# Reading the binding groove of dynein light chain 1

The surface covered here is a groove, with an exposed strand edge along one side, aromatic side chains lining it, and charged residues at one end. It belongs to cytoplasmic dynein light chain 1 from Kluyveromyces lactis. An 81-residue minibinder pairs its first strand with that edge, while its second strand and first helix rest alongside.

Target sequence: MSKPVLKASDITDELRDEIFELSSNATANYKLEREIAAYIKKQLDVSQGETWHVIVGKNFGSYVTHEKGYFVYFYIGPLAFLVFKTA

Starting binder: GRSMTFIFKVPANDDGTFDEEKFVEEKSKEVYRLVKEEGFKYTYDEIEEKVKEAFEEALAEYDPAENPDGIMDVIVQVPEN

Computed backbone of the complex, before any changes:
Amino acid sequence: MSKPVLKASDITDELRDEIFELSSNATANYKLEREIAAYIKKQLDVSQGETWHVIVGKNFGSYVTHEKGYFVYFYIGPLAFLVFKTA
Amino acid sequence: GRSMTFIFKVPANDDGTFDEEKFVEEKSKEVYRLVKEEGFKYTYDEIEEKVKEAFEEALAEYDPAENPDGIMDVIVQVPEN
């Protein structure tokens, strides 16, 4: 299982590690990018409060506005994860 | 507060190089416009510096072996001021 590779963050180490673990579990249990994203979002909304947004894919650009302290972008293998919270 | 984060996918030239001047010129205009529309209080020069720094950080960490498609992620983070 590939370890997460951090690309950009504005997040505490503790919350980042929680997201890494959720994402590793999601990729182990779901094949579709949308299902992986849904799993991570739903878990974070419960554990950290609403509202989280998760995009999972192999090739996408983006720009997003998010709360400071609640943003992480990383890869697991070829799959990129964009995870952030808004108010 | 809030922050804006931009993820740009930058393909390498045919020779494996990246054109920093072209990227900074094109993307500073785009980022500045979007940041201003969001209500953040940056000058163009401040945005250009962030875009340039983001490119240089990405390039310093770029490894062709880890990026077989020849695409470098350049990530610009702009905190609300």
């Amino acid at each position: 299982m590939s370890k997460p590779v951090l690309k950009a963050s504005d997040i505490t180490d503790e919350l980042r590690d929680e997201i890494f673990e959720l994402s590793s579990n999601a990729t182990a249990n779901y094949k579709l990018e949308r299902e992986i994203a849904a799993y991570i979002k739903k878990q974070l909304d419960v554990s950290q409060g609403e509202t989280w947004h998760v995009i999972v894919g192999k090739n996408f650009g983006s720009y997003v506005t998010h709360e400071k302290g609640y943003f992480v972008y990383f890869y697991i293998g070829p799959l990129a994860f964009l995870v952030f919270k808004t108010a | 507060g809030r922050s804006m984060t931009f993820i740009f996918k930058v393909p390498a030239n045919d020779d494996g190089t990246f054109d920093e001047e072209k990227f900074v010129e094109e993307k500073s205009k785009e980022v500045y416009r979007l940041v201003k529309e969001e209500g953040f209080k940056y000058t163009y020069d401040e945005i250009e510096e962030k875009v340039k720094e983001a490119f240089e950080e990405a390039l310093a960490e770029y490894d062709p072996a880890e990026n077989p498609d020849g695409i470098m992620d350049v990530i610009v983070q702009v905190p609300e001021n």

All structures and outcomes here are computed, and none is measured in an experiment. Each trial mutates the reference, meaning the best design so far. Residues belong to the binder unless marked as the target's.

## The second strand and the charged end

Problem 1: On the second strand, D73 hydrogen-bonds to target Y73 and Y75, and Q77 grazes target S9, D10 and F71. What do D73->E and Q77->S do?

Solution: Predicted affinity is slightly lower. E73 keeps both bonds and packs against the tyrosines, but K9 loses its bond to target Y73, and S77 makes no lasting contact. The longer acid may disturb K9, though either mutation could be responsible.

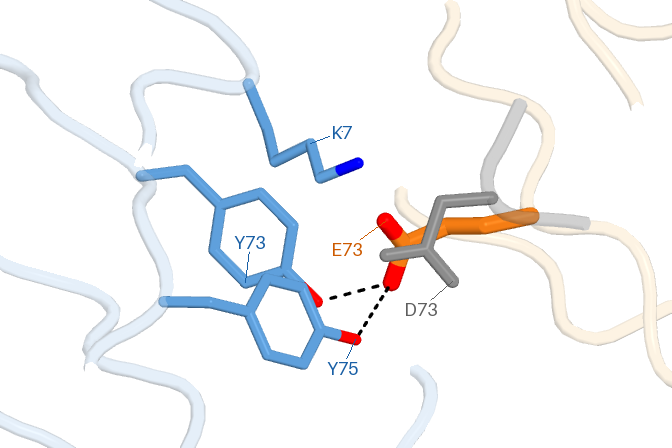
D73->E beside target K7, Y73 and Y75, with the old side chain gray, the new one orange and target residues blue. Only one of the repeated predictions is pictured each time, with dashes for its possible hydrogen bonds; some don't hold up in repeat predictions, and the text doesn't count them.

Problem 2: First-strand S3 pairs its backbone with target H66, and helix residue L34 leans on target Y63. How do S3->R and L34->Y fare?

Solution: The pair underperforms in silico. R3 forms a salt bridge with target D10 and Y34 still meets target Y63, while E80 loses a backbone hydrogen bond to target K68. An attractive new charge pair does not guarantee an overall gain.

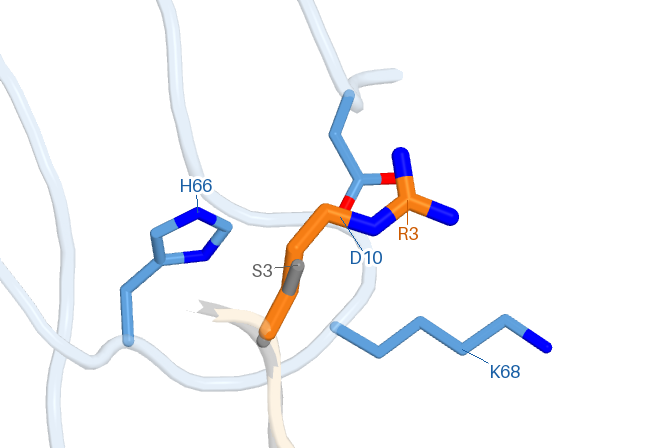
S3->R beside target D10, H66 and K68.

Problem 3: Helix residue V35 and loop residue F40 make no steady target contact, while Q77 brushes target S9, D10 and F71. What follows from V35->Q, F40->S and Q77->T?

Solution: The score is about level, and the reference stays. None of the new side chains engages the target, suggesting that these positions contribute little here.

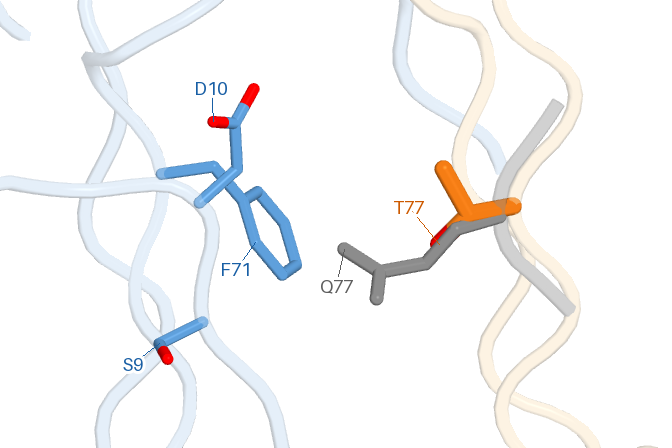
Q77->T beside target S9, D10 and F71.

Problem 4: The terminal G1 shares a backbone hydrogen bond with target K68. Does G1->E change anything?

Solution: Predicted affinity is essentially unchanged. E1 adds a salt bridge to that lysine, while E80 loses its bond there. A charge pair at a chain end may be worth little in competition with water.

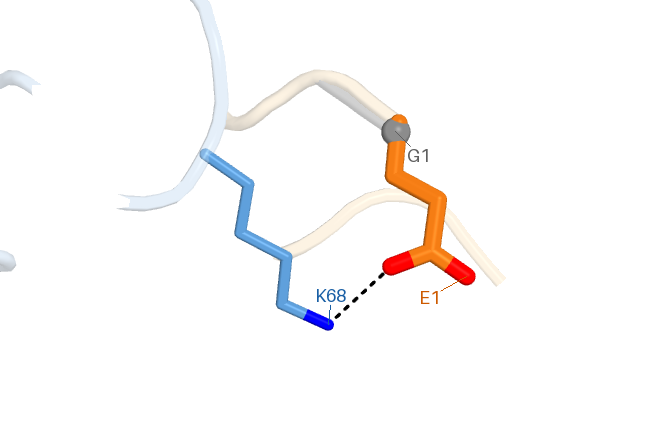
G1->E beside target K68.

Problem 5: S3 holds target H66 through its backbone. What about S3->E?

Solution: It roughly ties with the starting design, which remains the reference. E3 packs against target H66 but sits near the like charge of target D10, so the effects may cancel.

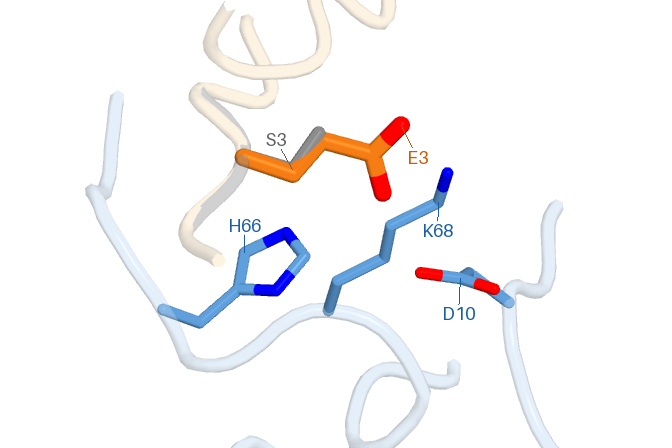
S3->E beside target D10, H66 and K68.

## The strand edge and the helices

Problem 6: First-strand M4 rests on target Y63 and T65, second-helix A60 has no steady contact, and second-strand P79 skims target K68. What do M4->Q, A60->E and P79->E bring?

Solution: This design is superior by the score and becomes the reference. Q4 keeps the packing and hydrogen-bonds to both partners, E79 forms a salt bridge with target K68, and L34 gains a backbone bond to target Y63. Better polar pairing is a plausible cause, but no single mutation can take the credit.

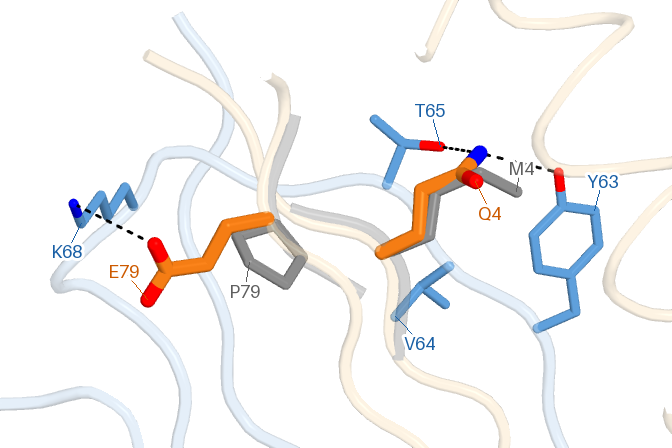
M4->Q and P79->E beside target Y63, V64, T65 and K68.

Problem 7: A58, in the second helix, has no regular partner on the target. What does A58->G do?

Solution: Predicted affinity is slightly higher, and the mutation is kept. G58 makes no steady contact either, so the interface offers no explanation.

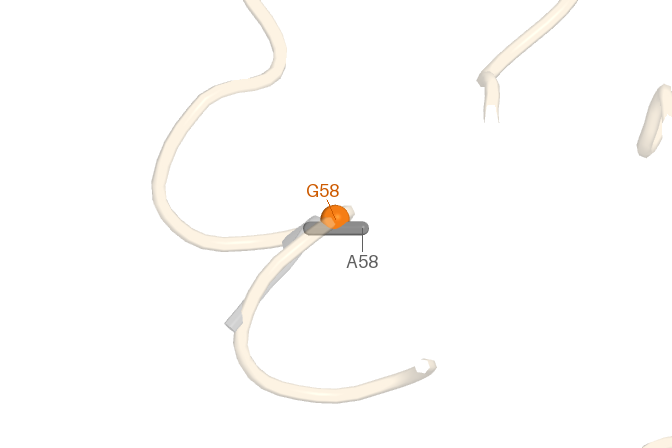
A58->G, with no target residue close enough to draw.

Problem 8: Q4 hydrogen-bonds to target Y63 and T65, while F6 and L34 both press on that tyrosine. How do Q4->M, F6->V and L34->F compare?

Solution: Together they are inferior by the score. M4 packs without hydrogen bonds, V6 hardly reaches the target, and F34 stays on target Y63. The E79 salt bridge also disappears. Thinner packing around the tyrosine may contribute to the loss.

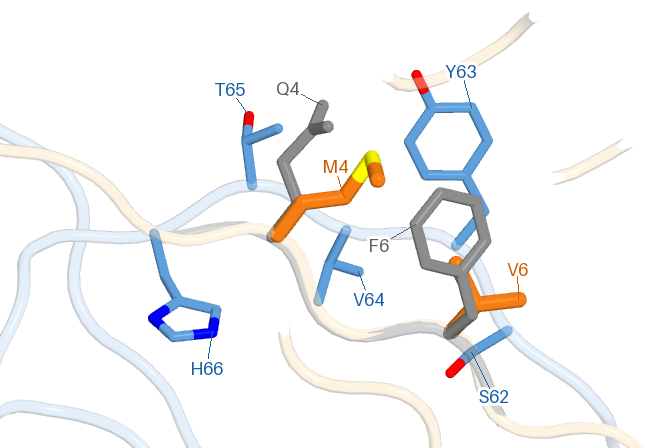
Q4->M and F6->V beside target S62, Y63, V64, T65 and H66.

## Along the groove

Problem 9: S3 still pairs with target H66 by backbone alone. What happens with S3->N?

Solution: It outperforms the reference in silico and replaces it. N3 hydrogen-bonds to target D10 and packs against target H66 and K68. These additions apparently outweigh the loss of the E79 salt bridge, with the amide offering the acid a donor that glutamate lacks.

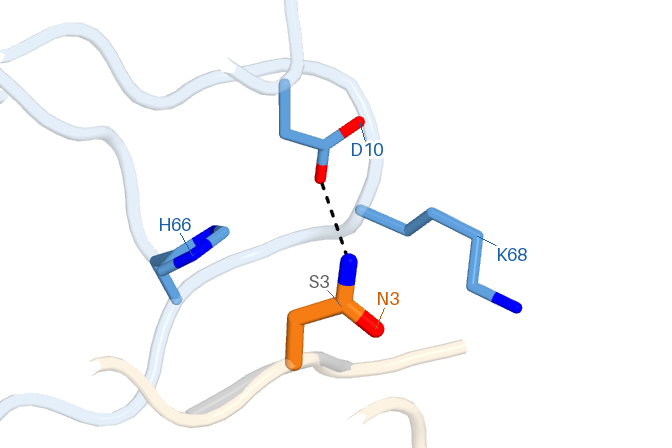
S3->N beside target D10, H66 and K68.

Problem 10: First-strand I7 pairs its backbone with target S62 and lies against target Y73. What is the effect of I7->Q?

Solution: Predicted affinity is far lower. Q7 adds hydrogen bonds to target S62, Y73 and the F60 backbone, while binder D73 loses its bond to target Y73. The site probably favors a hydrocarbon, because burying an amide strips away water at a cost that new bonds may not repay.

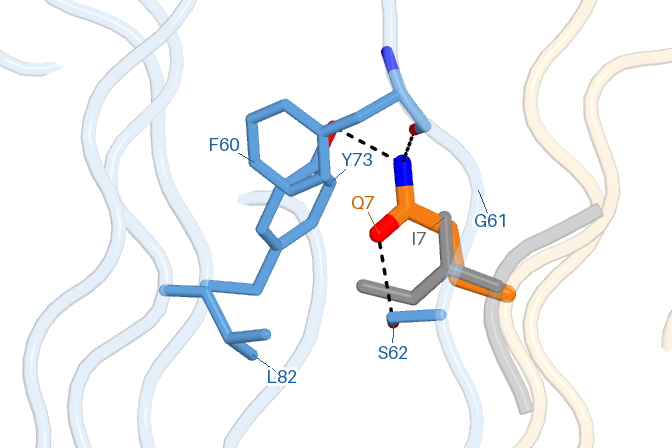
I7->Q beside target F60, G61, S62, Y73 and L82.

Problem 11: E79 now only brushes target K68. How does E79->W fare?

Solution: The variant underperforms in silico. W79 makes only glancing contact with target D10 and K68, likely leaving a large ring poorly buried among charges.

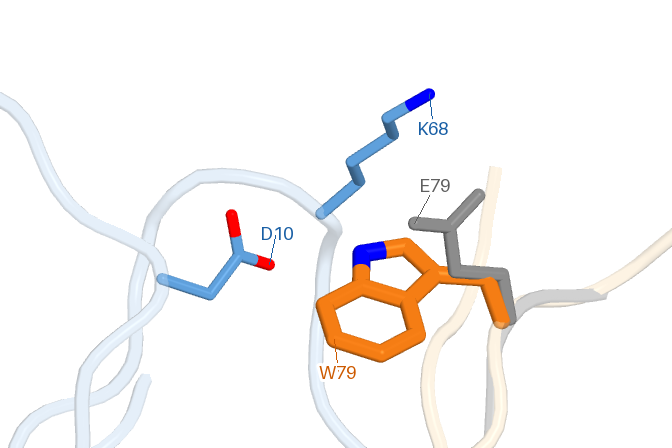
E79->W beside target D10 and K68.

Problem 12: N3 contacts target D10, H66 and K68, Q4 meets target Y63 and T65, and second-strand I75 sits against target K7, A8 and Y73. What comes of N3->L, Q4->L and I75->F?

Solution: The result is far inferior by the score. The binder cannot be placed reliably, so its new contacts are unknown. Losing the polar partner for target D10 or crowding position 75 could each be involved.

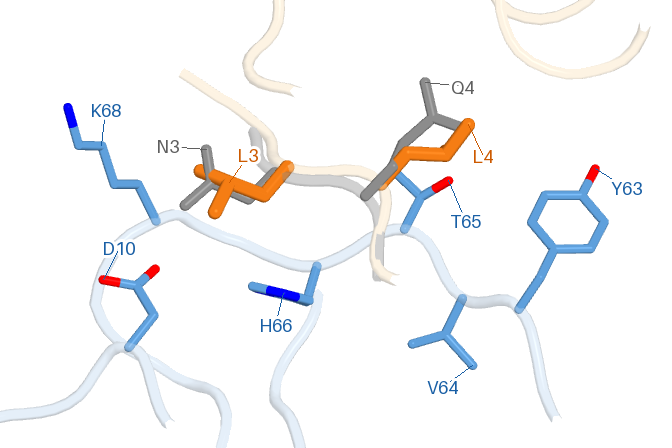
N3->L and Q4->L beside target D10, Y63, T65, H66 and K68.

Problem 13: N3 hydrogen-bonds to target D10. Nearby T5 pairs with target V64, bonds to target H66 and touches target F71. What do N3->R and T5->A do together?

Solution: Predicted affinity is slightly higher, and both carry forward. R3 forms a salt bridge with target D10. A5 gives up the bond to target H66 but keeps its other contacts, and I7 gains packing against target S62 and L82. The smaller side chain may let the strand settle more closely.

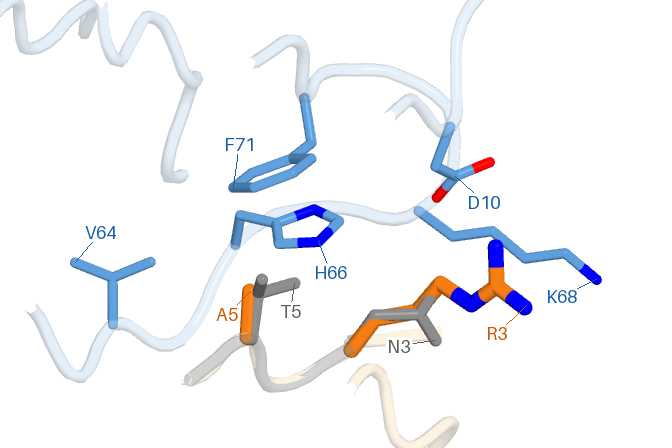
N3->R and T5->A beside target D10, V64, H66, K68 and F71.

## The first strand and its tip

Problem 14: G1 meets target K68 backbone to backbone. Does G1->N matter?

Solution: The score hardly moves, so glycine stays. N1 makes the same bond, which needs no particular side chain.

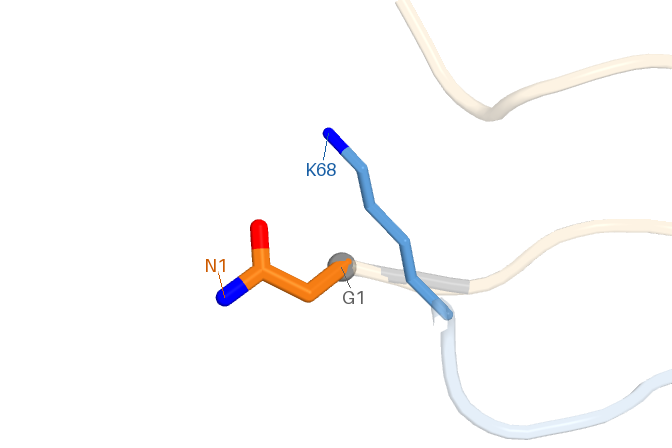
G1->N beside target K68.

Problem 15: A5 pairs with target V64 and rests on target F71. What does A5->T do?

Solution: It underperforms by a wide margin in silico. The bond to target H66 returns, but I7 loses its packing against target S62 and L82, and Q4 loses its bond to target T65. This isolates alanine's advantage when R3 is present. Threonine is tolerated alongside N3, so the two positions probably depend on each other, which may also bear on trial 2.

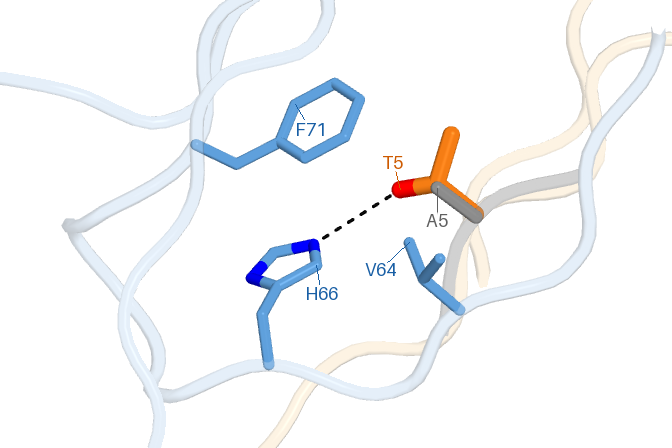
A5->T beside target V64, H66 and F71.

Problem 16: With A5 against target V64 and F71, how does A5->Y compare?

Solution: Predicted affinity is much lower, and no trustworthy bound arrangement emerges. A tyrosine ring probably cannot fit the space that holds alanine's methyl group.

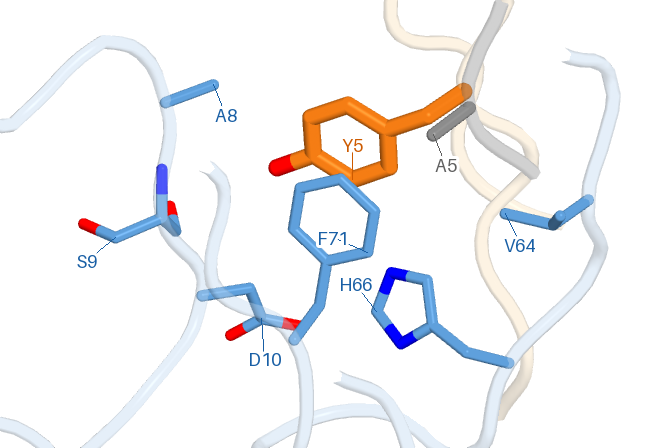
A5->Y beside target A8, S9, D10, V64, H66 and F71.

Problem 17: Q4 both packs against and hydrogen-bonds to target Y63 and T65. What does Q4->L do alone?

Solution: The two designs are comparable by the score, and Q4 stays. L4 keeps the packing without the bonds, suggesting that those bonds are dispensable. This also makes Q4->L an unlikely sole cause of the drop in trial 12.

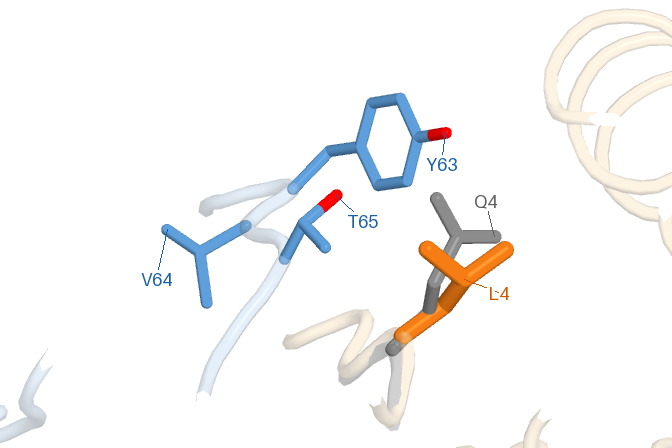
Q4->L beside target Y63, V64 and T65.

Problem 18: G1 pairs with target K68, helix residue E38 grazes target Y63 and T65, and Q77 now bonds to the backbone of target S9. What about G1->Y, E38->K and Q77->T?

Solution: Predicted affinity is lower. Y1 and K38 add no contacts, T77 loses the bond to target S9, and L34 loses its backbone bond to target Y63. Threonine may be too short at position 77, though the mutations' effects cannot be separated.

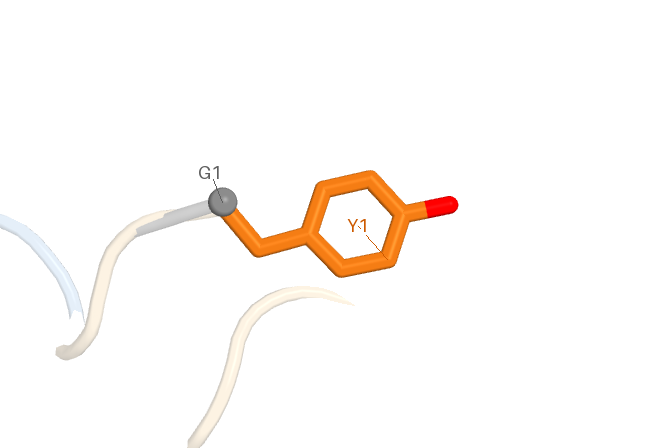
G1->Y, with no target residue close enough to draw.

## The whole interface

The best design comes from trial 13 and is far superior to the start by the score. It carries S3->R, M4->Q, T5->A, A58->G, A60->E and P79->E, and its interface is predicted with confidence.

Final binder: GRRQAFIFKVPANDDGTFDEEKFVEEKSKEVYRLVKEEGFKYTYDEIEEKVKEAFEEGLEEYDPAENPDGIMDVIVQVEEN

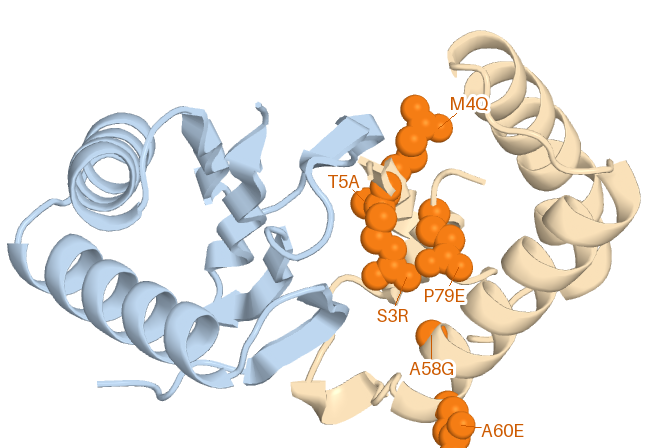
The final complex, with the target pale blue, the binder pale orange and side chains that differ from the start as orange spheres.

The predictions favor a strand whose backbone pairs with target S62, V64, H66 and K68. Along it, they favor a partner for target D10 at position 3, either asparagine alongside T5 or arginine alongside a small A5, and a hydrophobic isoleucine at position 7. Position 4 accepts glutamine or leucine against target Y63 and T65.

Around that strand, the favored design keeps F6 and L34 on target Y63, K9 and D73 bonded to target Y73 and Y75, and I75 against target A8 and Y73, although none of these is tested alone. The predictions argue against a polar amide at position 7, a large ring at position 5 or 79, and T5 combined with R3. Overall, they appear to reward a close fit in the groove more than extra hydrogen bonds.